# Antibody variants against ribosomal protein bL27

A phenylalanine on a β-strand is the only aromatic residue in this site on bL27, a protein of the large ribosomal subunit. The rest of the site mixes strands and loops, with aliphatic patches and several charges. The binder is an antibody Fv. Every structure and binding effect described here is a computational prediction, and none has been measured.

Target sequence: MGRSRGGSGAKNGRDSNPKHLGVKKFGGETVKAGSIIVRQRGTKIHPGNNVMRAKDDSLFATVDGQVVFAEHKNRMTASVSPVKA

Starting Fv: VH: QVQLVQSGAEVKKPGSSVKVSCKASGGSFNSYRLSWVRQAPGQGLEYLGWIFAQYDAAKYNEKFKGRVTITADKSTSTAYMELSSLRSEDTAVYYCARDGNTADGEFTGLAYWGQGTMVTVSS VL: DVVMTQSPLSLPVTLGQPASISCRSSQSLLDVYGNNDLYWFQQRPGQSPRRLIYKASNRDSGVPDRFSGSGSGTDFTLKISRVEAEDVGVYYCMQSLQALPTFGQGTKLEIK

Predicted starting complex, target first:
């Protein structure tokens, strides 16, 4: 590992699980029931309609549908709509 | 072949609790929704709730929220439904059922059913 | 909640004759994939429910071809082209568009 530190110093303090987190399904994307929408630590994105939080704080769809992200009172919510808009 | 085998019949007094088990075999357990449905004598089917074992996450019918707890043990492929504060109107056959899917991976509801567990609540 | 309404609730049928059971939902069951999230179950006397039809019109493996499902949106039908003695039982429709599914009241099919 010969690479010097630079550029991405904002990740300091985490050293073991860097590439499994994040938004896994975009807004507007169709998903199947049981699919992961977001992998996260803590509840940075909150579960909305037809979305539930797993024990590890991931958000998953409870129905087939289309992913919707919305902001409400300064918090982001992920929902799934089973019908077309 | 997916099979769901439930625990045996129970006779309970009002105010007590019952815990019914549902052991899955012959297929995947963790990634499929497993549901609990009951049927009072001479009545229709009533949905209690479900669990996704891989997420340790359960959803309940509001009618039963606070009295029903659904859990799963991934290592034994077994789901549990516990109903507390039993009343005589909780006398019913309790079924577990697992979802299935199409060859294309689409979710299909309640494909496989257990044999049912009679729970009788009487003084 | 999506309300599922079956008719008739009681269906006496002569052996060998067709039978038809209606199920209406309080809202459209058409999903983003273009499927109708409507299911049919059969419960023979003393037995667990058995799924017959998934996604409105797809017959499960092992279900005789005399059973067929049709309909779209809010109106759905289960048909039995020629009723046999083993078809006696109660038939339920169910929606799974919502996270918590709901059943119709059931239709009791009996031989007259």
């Amino acid at each position: 590992m010969g690479r010097s530190r630079g550029g991405s110093g904002a990740k300091n303090g985490r050293d073991s699980n860097p590439k499994h987190l994040g938004v896994k399904k975009f807004g507007g994307e169709t998903v199947k029931a049981g699919s992961i929408i977001v992998r996260q630590r803590g509840t940075k994105i909150h579960p909305g309609n037809n979305v539930m939080r797993a024990k590890d704080d991931s958000l998953f769809a409870t129905v087939d549908g289309q992913v919707v992200f919305a902001e409400h009172k300064n918090r982001m919510t992920a929902s799934v709509s089973p019908v077309k808009a | 072949q997916v099979q769901l085998v439930q625990s045996g019949a129970e006779v309970k007094k009002p105010g007590s609790s019952v815990k019914v088990s549902c052991k899955a075999s012959g297929g995947s357990f963790n990634s499929y929704r497993l549901s609990w449905v009951r049927q009072a004598p001479g009545q229709g089917l009533e949905y209690l709730g479900w669990i996704f074992a891989q997420y340790d996450a359960a959803k309940y019918n509001e009618k039963f929220k606070g009295r029903v707890t659904i859990t799963a043990d991934k290592s034994t492929s077994t789901a549990y439904m516990e109903l507390s504060s039993l009343r005589s109107e909780d006398t019913a056959v309790y079924y577990c059922a697992r979802d299935g899917n199409t060859a294309d991976g689409e979710f299909t509801g309640l494909a496989y059913w257990g044999q049912g567990t009679m729970v009788t609540v009487s003084s | 909640d999506v309300v599922m309404t079956q008719s008739p609730l009681s269906l006496p049928v002569t052996l060998g004759q067709p039978a038809s059971i209606s199920c209406r939902s309080s809202q459209s069951l058409l999903d983003v994939y273009g499927n109708n999230d409507l299911y049919w179950f059969q419960q023979r006397p003393g037995q667990s429910p058995r799924r017959l039809i998934y996604k409105a019109s797809n017959r499960d493996s092992g279900v005789p071809d005399r059973f067929s499902g049709s309909g779209s949106g809010t109106d759905f039908t289960l048909k039995i082209s020629r009723v046999e003695a083993e078809d006696v039982g109660v038939y339920y429709c169910m929606q799974s568009l919502q996270a918590l599914p709901t059943f119709g009241q059931g239709t009791k099919l009996e031989i007259k």

Numbering runs sequentially along each chain and follows no antibody scheme. In the starting model, CDR-H2 covers target Phe60 and its neighbours Gly34, Met52 and Lys55, while CDR-H3 reaches target Ala33. CDR-L1 lies across target Thr30, Asp64 and Val83. This design is the current lead as the comparisons begin.

## Heavy-chain A57V + light-chain Y33F

Heavy-chain Ala57, in CDR-H2, rests against target Phe60. Light-chain Tyr33, in CDR-L1, contacts target Thr30, Val31 and Asp64 and hydrogen-bonds to the Val31 backbone. With A57V + Y33F in place, the target is predicted to be engaged far worse than by the current lead. The variant has no reliable bound model, and this comparison alone cannot assign the loss to either mutation. The pair is dropped.

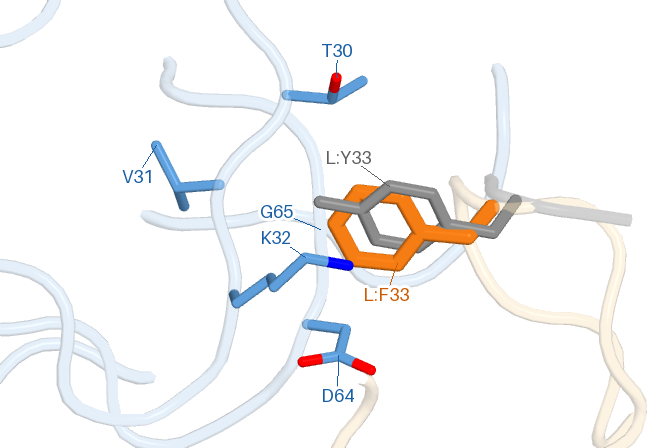
Light-chain Y33F, overlaid on the earlier pose near target Thr30, Val31 and Asp64, with the old side chain gray, the new one orange and target residues blue. Dashes in these pictures mark polar contacts in a single prediction; the text follows the consensus of the predictions, so the two can differ.

## Heavy-chain D56E + N101K

Heavy-chain Asp56, in CDR-H2, lies against target Lys55 and forms a salt bridge with it, while heavy-chain Asn101, in CDR-H3, has no consistent target contact. My read on D56E + N101K, from the prediction, is a probable gain in affinity. Both mutations enter the current lead.

Glu56 keeps the same interactions and Lys101 finds no steady partner, so the contacts do not explain the gain. Glutamate's extra reach may ease the salt bridge, or lysine may influence its own loop, but neither can be credited separately.

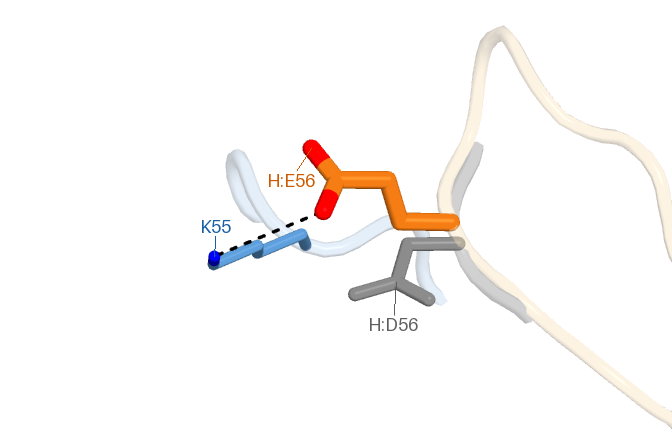
Heavy-chain D56E beside target Lys55.

## Heavy-chain A57I

This mutation puts a branched hydrocarbon where the methyl of heavy-chain Ala57 meets target Phe60. Compared with the current lead, the A57I variant's predicted binding is judged far worse, and alanine stays. The Fv cannot be placed with any certainty. Both variants with a β-branched residue here fare badly, which suggests there is little room beside the target's ring.

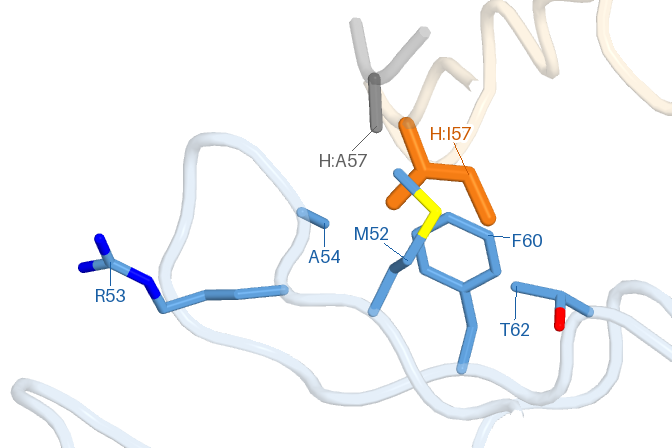
Heavy-chain A57I, overlaid on the earlier pose near target Met52, Ala54 and Phe60.

## Heavy-chain Y55V

Heavy-chain Tyr55, in CDR-H2, nestles among target Gly34, Ile36, Ala54 and Phe60. Its hydroxyl hydrogen-bonds to the Gly34 backbone, and its main chain pairs with that of target Lys55. With Y55V, the modelled binder underperforms the current lead by a wide margin, so tyrosine is retained. No dependable pose emerges. Valine is hydrophobic, but it is probably too short to cover this surface and has no hydroxyl to offer.

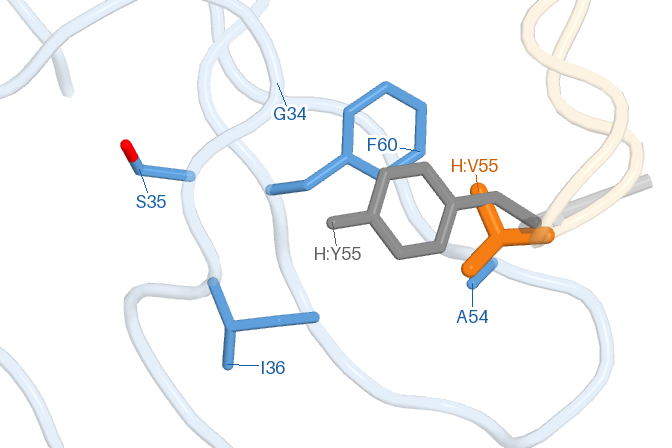
Heavy-chain Y55V, overlaid on the earlier pose near target Gly34, Ile36, Ala54 and Phe60.

## Light-chain V32S

Light-chain Val32, in CDR-L1, sits against target Gly65, Pro82, Val83 and Lys84, with a main-chain hydrogen bond to Pro82. Following V32S, the complex is predicted to be far less stable, and the current lead stands. Serine keeps the hydrogen bond, but its packing is confined to target Gly65. A small polar side chain is probably a poor substitute for valine's two methyl groups.

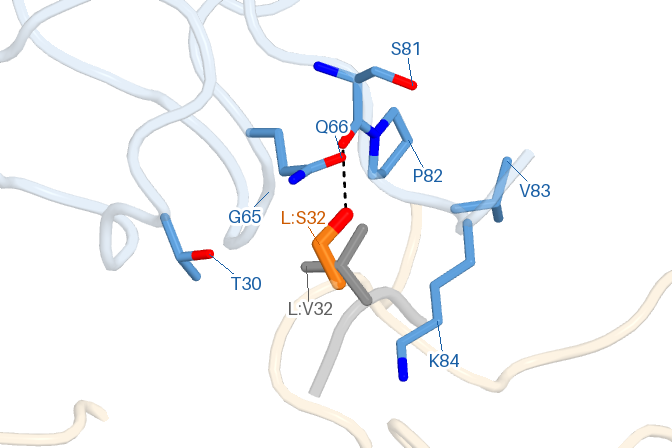
Light-chain V32S beside target Gly65, Pro82, Val83 and Lys84.

## Heavy-chain F52Q

Heavy-chain Phe52, in CDR-H2, contacts target Gly34 and Phe60. With F52Q in place, the Fv is expected to engage the target far less well than the current lead does, so phenylalanine remains. The binding geometry is unresolved. I suspect that a flexible, polar amide cannot replace a flat, nonpolar ring against the target's own phenylalanine.

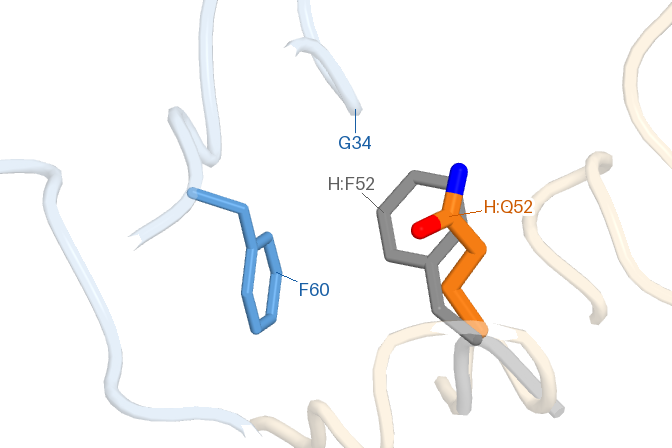
Heavy-chain F52Q, overlaid on the earlier pose near target Gly34 and Phe60.

## Light-chain Y33F

Light-chain Tyr33 lies against target Thr30, Val31 and Asp64, and this mutation removes the hydroxyl that bonds to the Val31 backbone. I read the prediction for Y33F as a probable gain in affinity. It joins heavy-chain D56E + N101K in the current lead.

Phenylalanine gives up the hydrogen bond, keeps the ring's contacts and also touches target Lys32 in this model. The hydroxyl may have cost more to strip of water than its bond repaid. This result also points to heavy-chain A57V as the likely liability in the first variant, although the backgrounds differ.

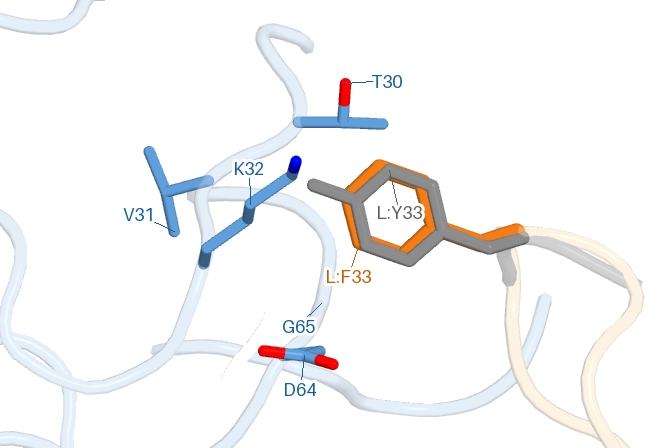
Light-chain Y33F beside target Thr30, Val31, Lys32 and Asp64.

## Heavy-chain E56W + A58W

In CDR-H2, heavy-chain Glu56 holds the salt bridge to target Lys55, while heavy-chain Ala58 only grazes target Met52. Set against the current lead, the E56W + A58W variant is judged far worse in computed binding and is discarded. It yields no trustworthy complex. Losing the charge pair or crowding the loop with two indoles could each be responsible, and the pair does not separate them.

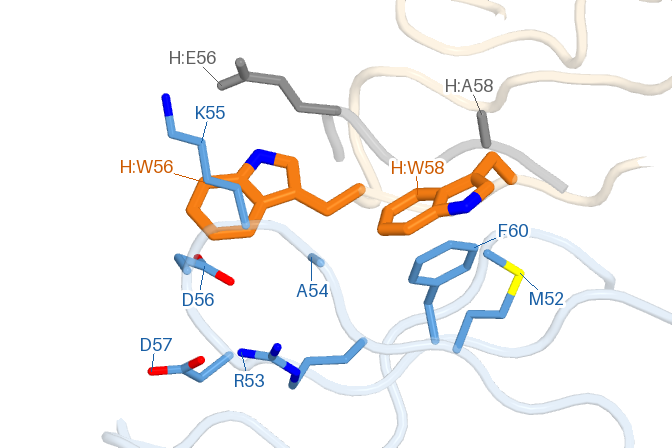
Heavy-chain E56W + A58W, overlaid on the earlier pose near target Met52, Lys55 and Phe60.

## Light-chain V32S beside Phe33

Light-chain Val32, now next to a phenylalanine, contacts target Gly65, Val83 and Lys84 and bonds to the Pro82 backbone. With V32S on this background, the binder is predicted to underperform the current lead severely, and valine stays.

This time serine keeps all those contacts, although light-chain Leu97, in CDR-L3, loses touch with target Val83. Since the two serine models differ in contacts yet agree in outcome, the likelier common cause is the loss of nonpolar bulk.

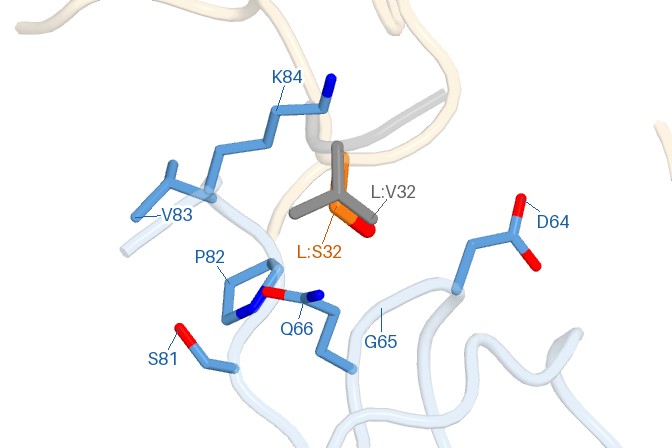
Light-chain V32S among target Gly65, Pro82, Val83 and Lys84.

## Heavy-chain F107Y

Heavy-chain Phe107, in CDR-H3, leans on target Ala33, and the mutation adds a hydroxyl to its ring. Following F107Y, the modelled complex is less stable, leaving the current lead unchanged. Tyrosine makes only glancing contact with that alanine. The ring may shift to give its hydroxyl room or access to water.

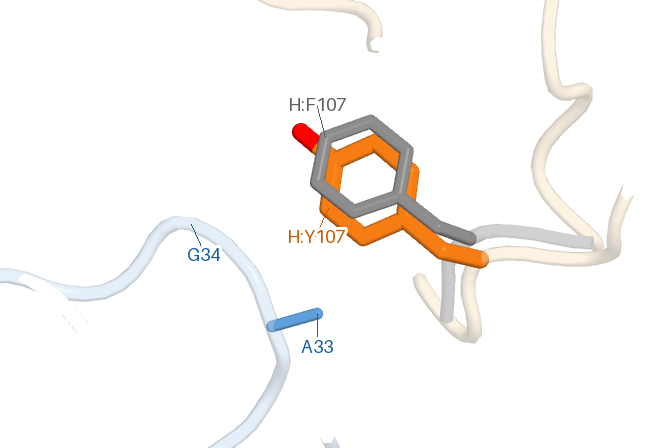
Heavy-chain F107Y beside target Ala33 and Gly34.

## Heavy-chain Y55A

This mutation trims heavy-chain Tyr55 to a methyl, removing the ring that lies among target Gly34, Ile36, Ala54 and Phe60. With Y55A in place, predicted engagement of the target is far worse than for the current lead, and the variant is set aside. No convincing bound arrangement is found. As with valine, the missing ring and side-chain hydrogen bond are the probable cause, though their shares remain unknown.

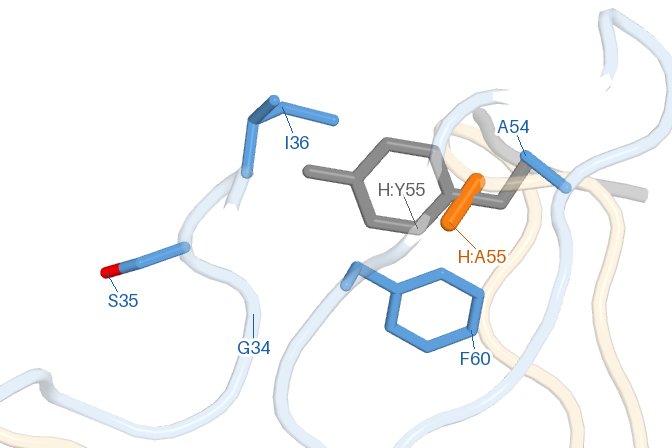
Heavy-chain Y55A, overlaid on the earlier pose near target Gly34, Ile36, Ala54 and Phe60.

## Light-chain V32D

Here a carboxylate replaces light-chain Val32, which meets target Gly65, Val83 and Lys84. My read on V32D is a probable large loss in predicted affinity, so the current lead is kept. Its contacts cannot be modelled reliably. Target Lys84 might look like a partner for aspartate, but any attraction seems outweighed by the cost of partly burying a charge.

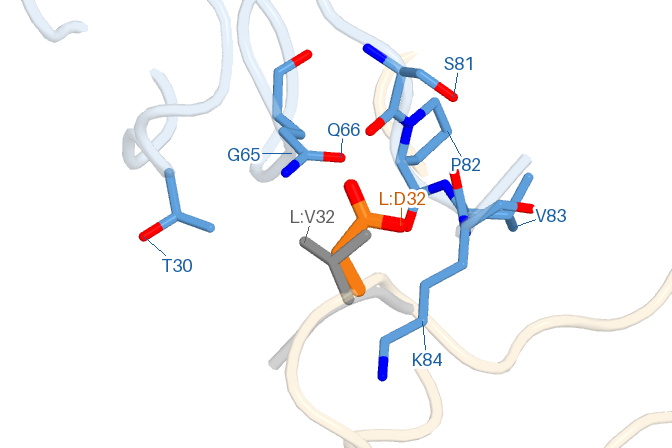
Light-chain V32D, overlaid on the earlier pose near target Gly65, Val83 and Lys84.

## Light-chain V32N

Asparagine puts a neutral amide where light-chain Val32 touches the same target residues, Gly65, Val83 and Lys84. Weighed against the current lead, the V32N variant's computed binding is far worse, and it is not carried forward. Its placement is also uncertain. Serine, aspartate and asparagine all fare badly, which implicates polarity rather than charge alone.

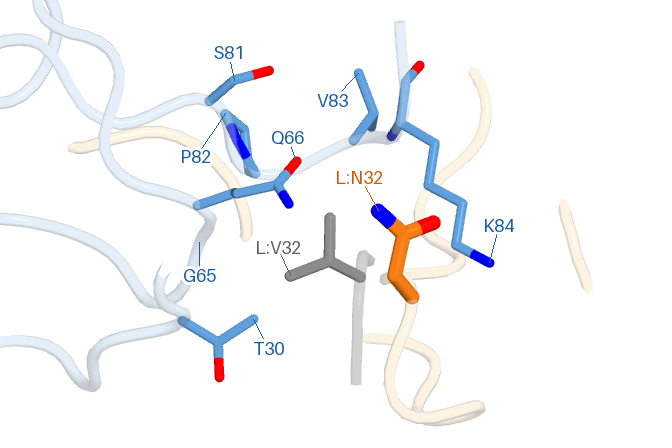
Light-chain V32N, overlaid on the earlier pose near target Gly65, Val83 and Lys84.

## Heavy-chain F52H + F107Y

Heavy-chain Phe52 contacts target Gly34 and Phe60, and heavy-chain Phe107 contacts target Ala33. Both become more polar aromatics. With F52H + F107Y, the binder is expected to fall far short of the current lead, so both phenylalanines stay. There is no credible pose to inspect. F107Y is unfavorable alone, and the larger loss here suggests that histidine adds a penalty of its own.

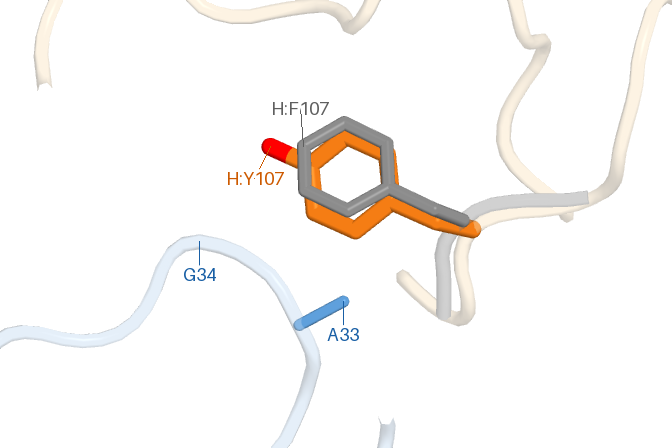
Heavy-chain F107Y, overlaid on the earlier pose near target Ala33 and Gly34.

## Heavy-chain F52T

Threonine places a short, branched side chain where heavy-chain Phe52 meets target Gly34 and Phe60. Following F52T, the complex is computed to be far less stable, and the current lead holds. The Fv settles into no clear orientation. Glutamine, histidine and threonine are all smaller and more polar than phenylalanine, so this position appears to need a broad hydrophobic face.

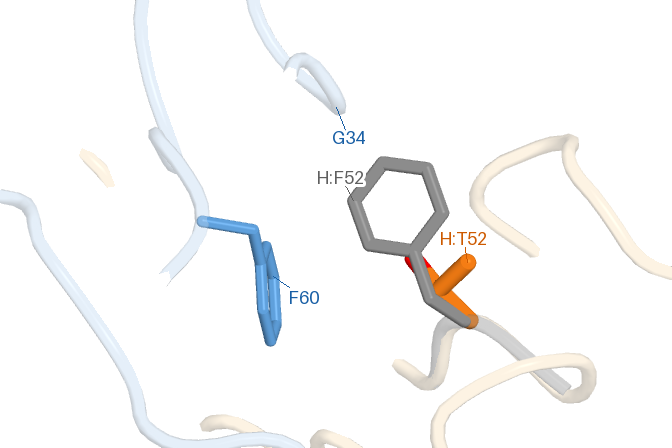
Heavy-chain F52T, overlaid on the earlier pose near target Gly34 and Phe60.

## Heavy-chain E106H

Heavy-chain Glu106, in CDR-H3, sits close to target Asp64, which carries the same charge. With E106H in place, the target is predicted to be engaged better than by the current lead, and the mutation is kept.

Histidine lies against target Lys32 and Asp64 and hydrogen-bonds to the aspartate. Exchanging a repulsion for a hydrogen bond plausibly explains the gain. It comes even though heavy-chain Phe52 loses contact with target Gly34, and light-chain Leu97 with target Val83, so neither of those contacts seems essential.

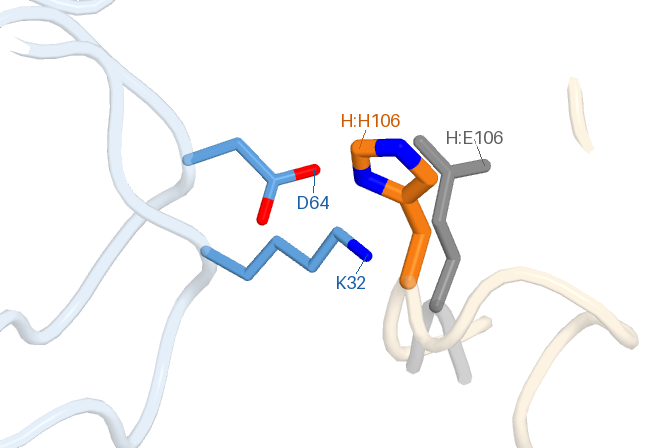
Heavy-chain E106H beside target Lys32 and Asp64.

## Heavy-chain D56E + N101K + E106H with light-chain Y33F

This combination is the best design of the series. Its predicted binding is far better than that of the starting Fv, and its interface is modelled with confidence.

Final Fv: VH: QVQLVQSGAEVKKPGSSVKVSCKASGGSFNSYRLSWVRQAPGQGLEYLGWIFAQYEAAKYNEKFKGRVTITADKSTSTAYMELSSLRSEDTAVYYCARDGKTADGHFTGLAYWGQGTMVTVSS VL: DVVMTQSPLSLPVTLGQPASISCRSSQSLLDVFGNNDLYWFQQRPGQSPRRLIYKASNRDSGVPDRFSGSGSGTDFTLKISRVEAEDVGVYYCMQSLQALPTFGQGTKLEIK

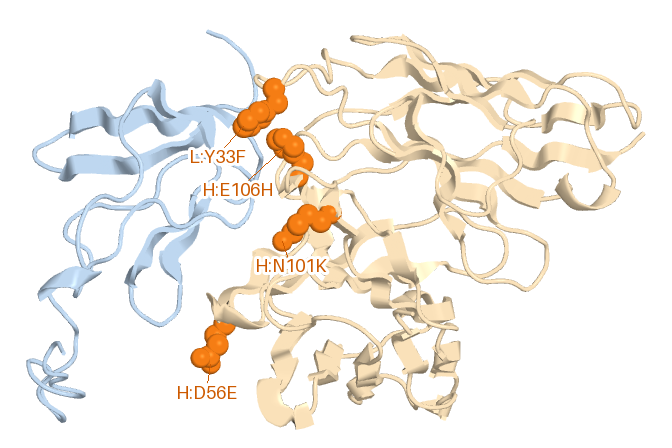
The whole final complex, with the target pale blue, the binder pale orange and the side chains that differ from the start as orange spheres.

## What bL27 wants from a binder

Around target Phe60, the predictions favor a closely fitted aromatic cluster: tyrosine at heavy-chain 55, bonding to the target Gly34 backbone, and phenylalanine at heavy-chain 52, with a small alanine at heavy-chain 57. Heavy-chain Trp50 and Lys59 cover target Met52 alongside, but their importance is untested.

Elsewhere they favor nonpolar side chains: valine at light-chain 32 against target Gly65 and Val83, phenylalanine at light-chain 33 against target Thr30 and Val31, and phenylalanine at heavy-chain 107 on target Ala33. Target Asp64, which already pairs with light-chain Lys55, is better met by histidine than by glutamate at heavy-chain 106. Target Lys55 pairs with an acid at heavy-chain 56, although the evidence for glutamate over aspartate comes only together with heavy-chain N101K.

The predictions argue against shrinking the rings at heavy-chain 52 and 55, adding branched bulk at heavy-chain 57, or placing tryptophans at both heavy-chain 56 and 58. They also disfavor polar residues at light-chain 32 and a ring hydroxyl at light-chain 33 or heavy-chain 107.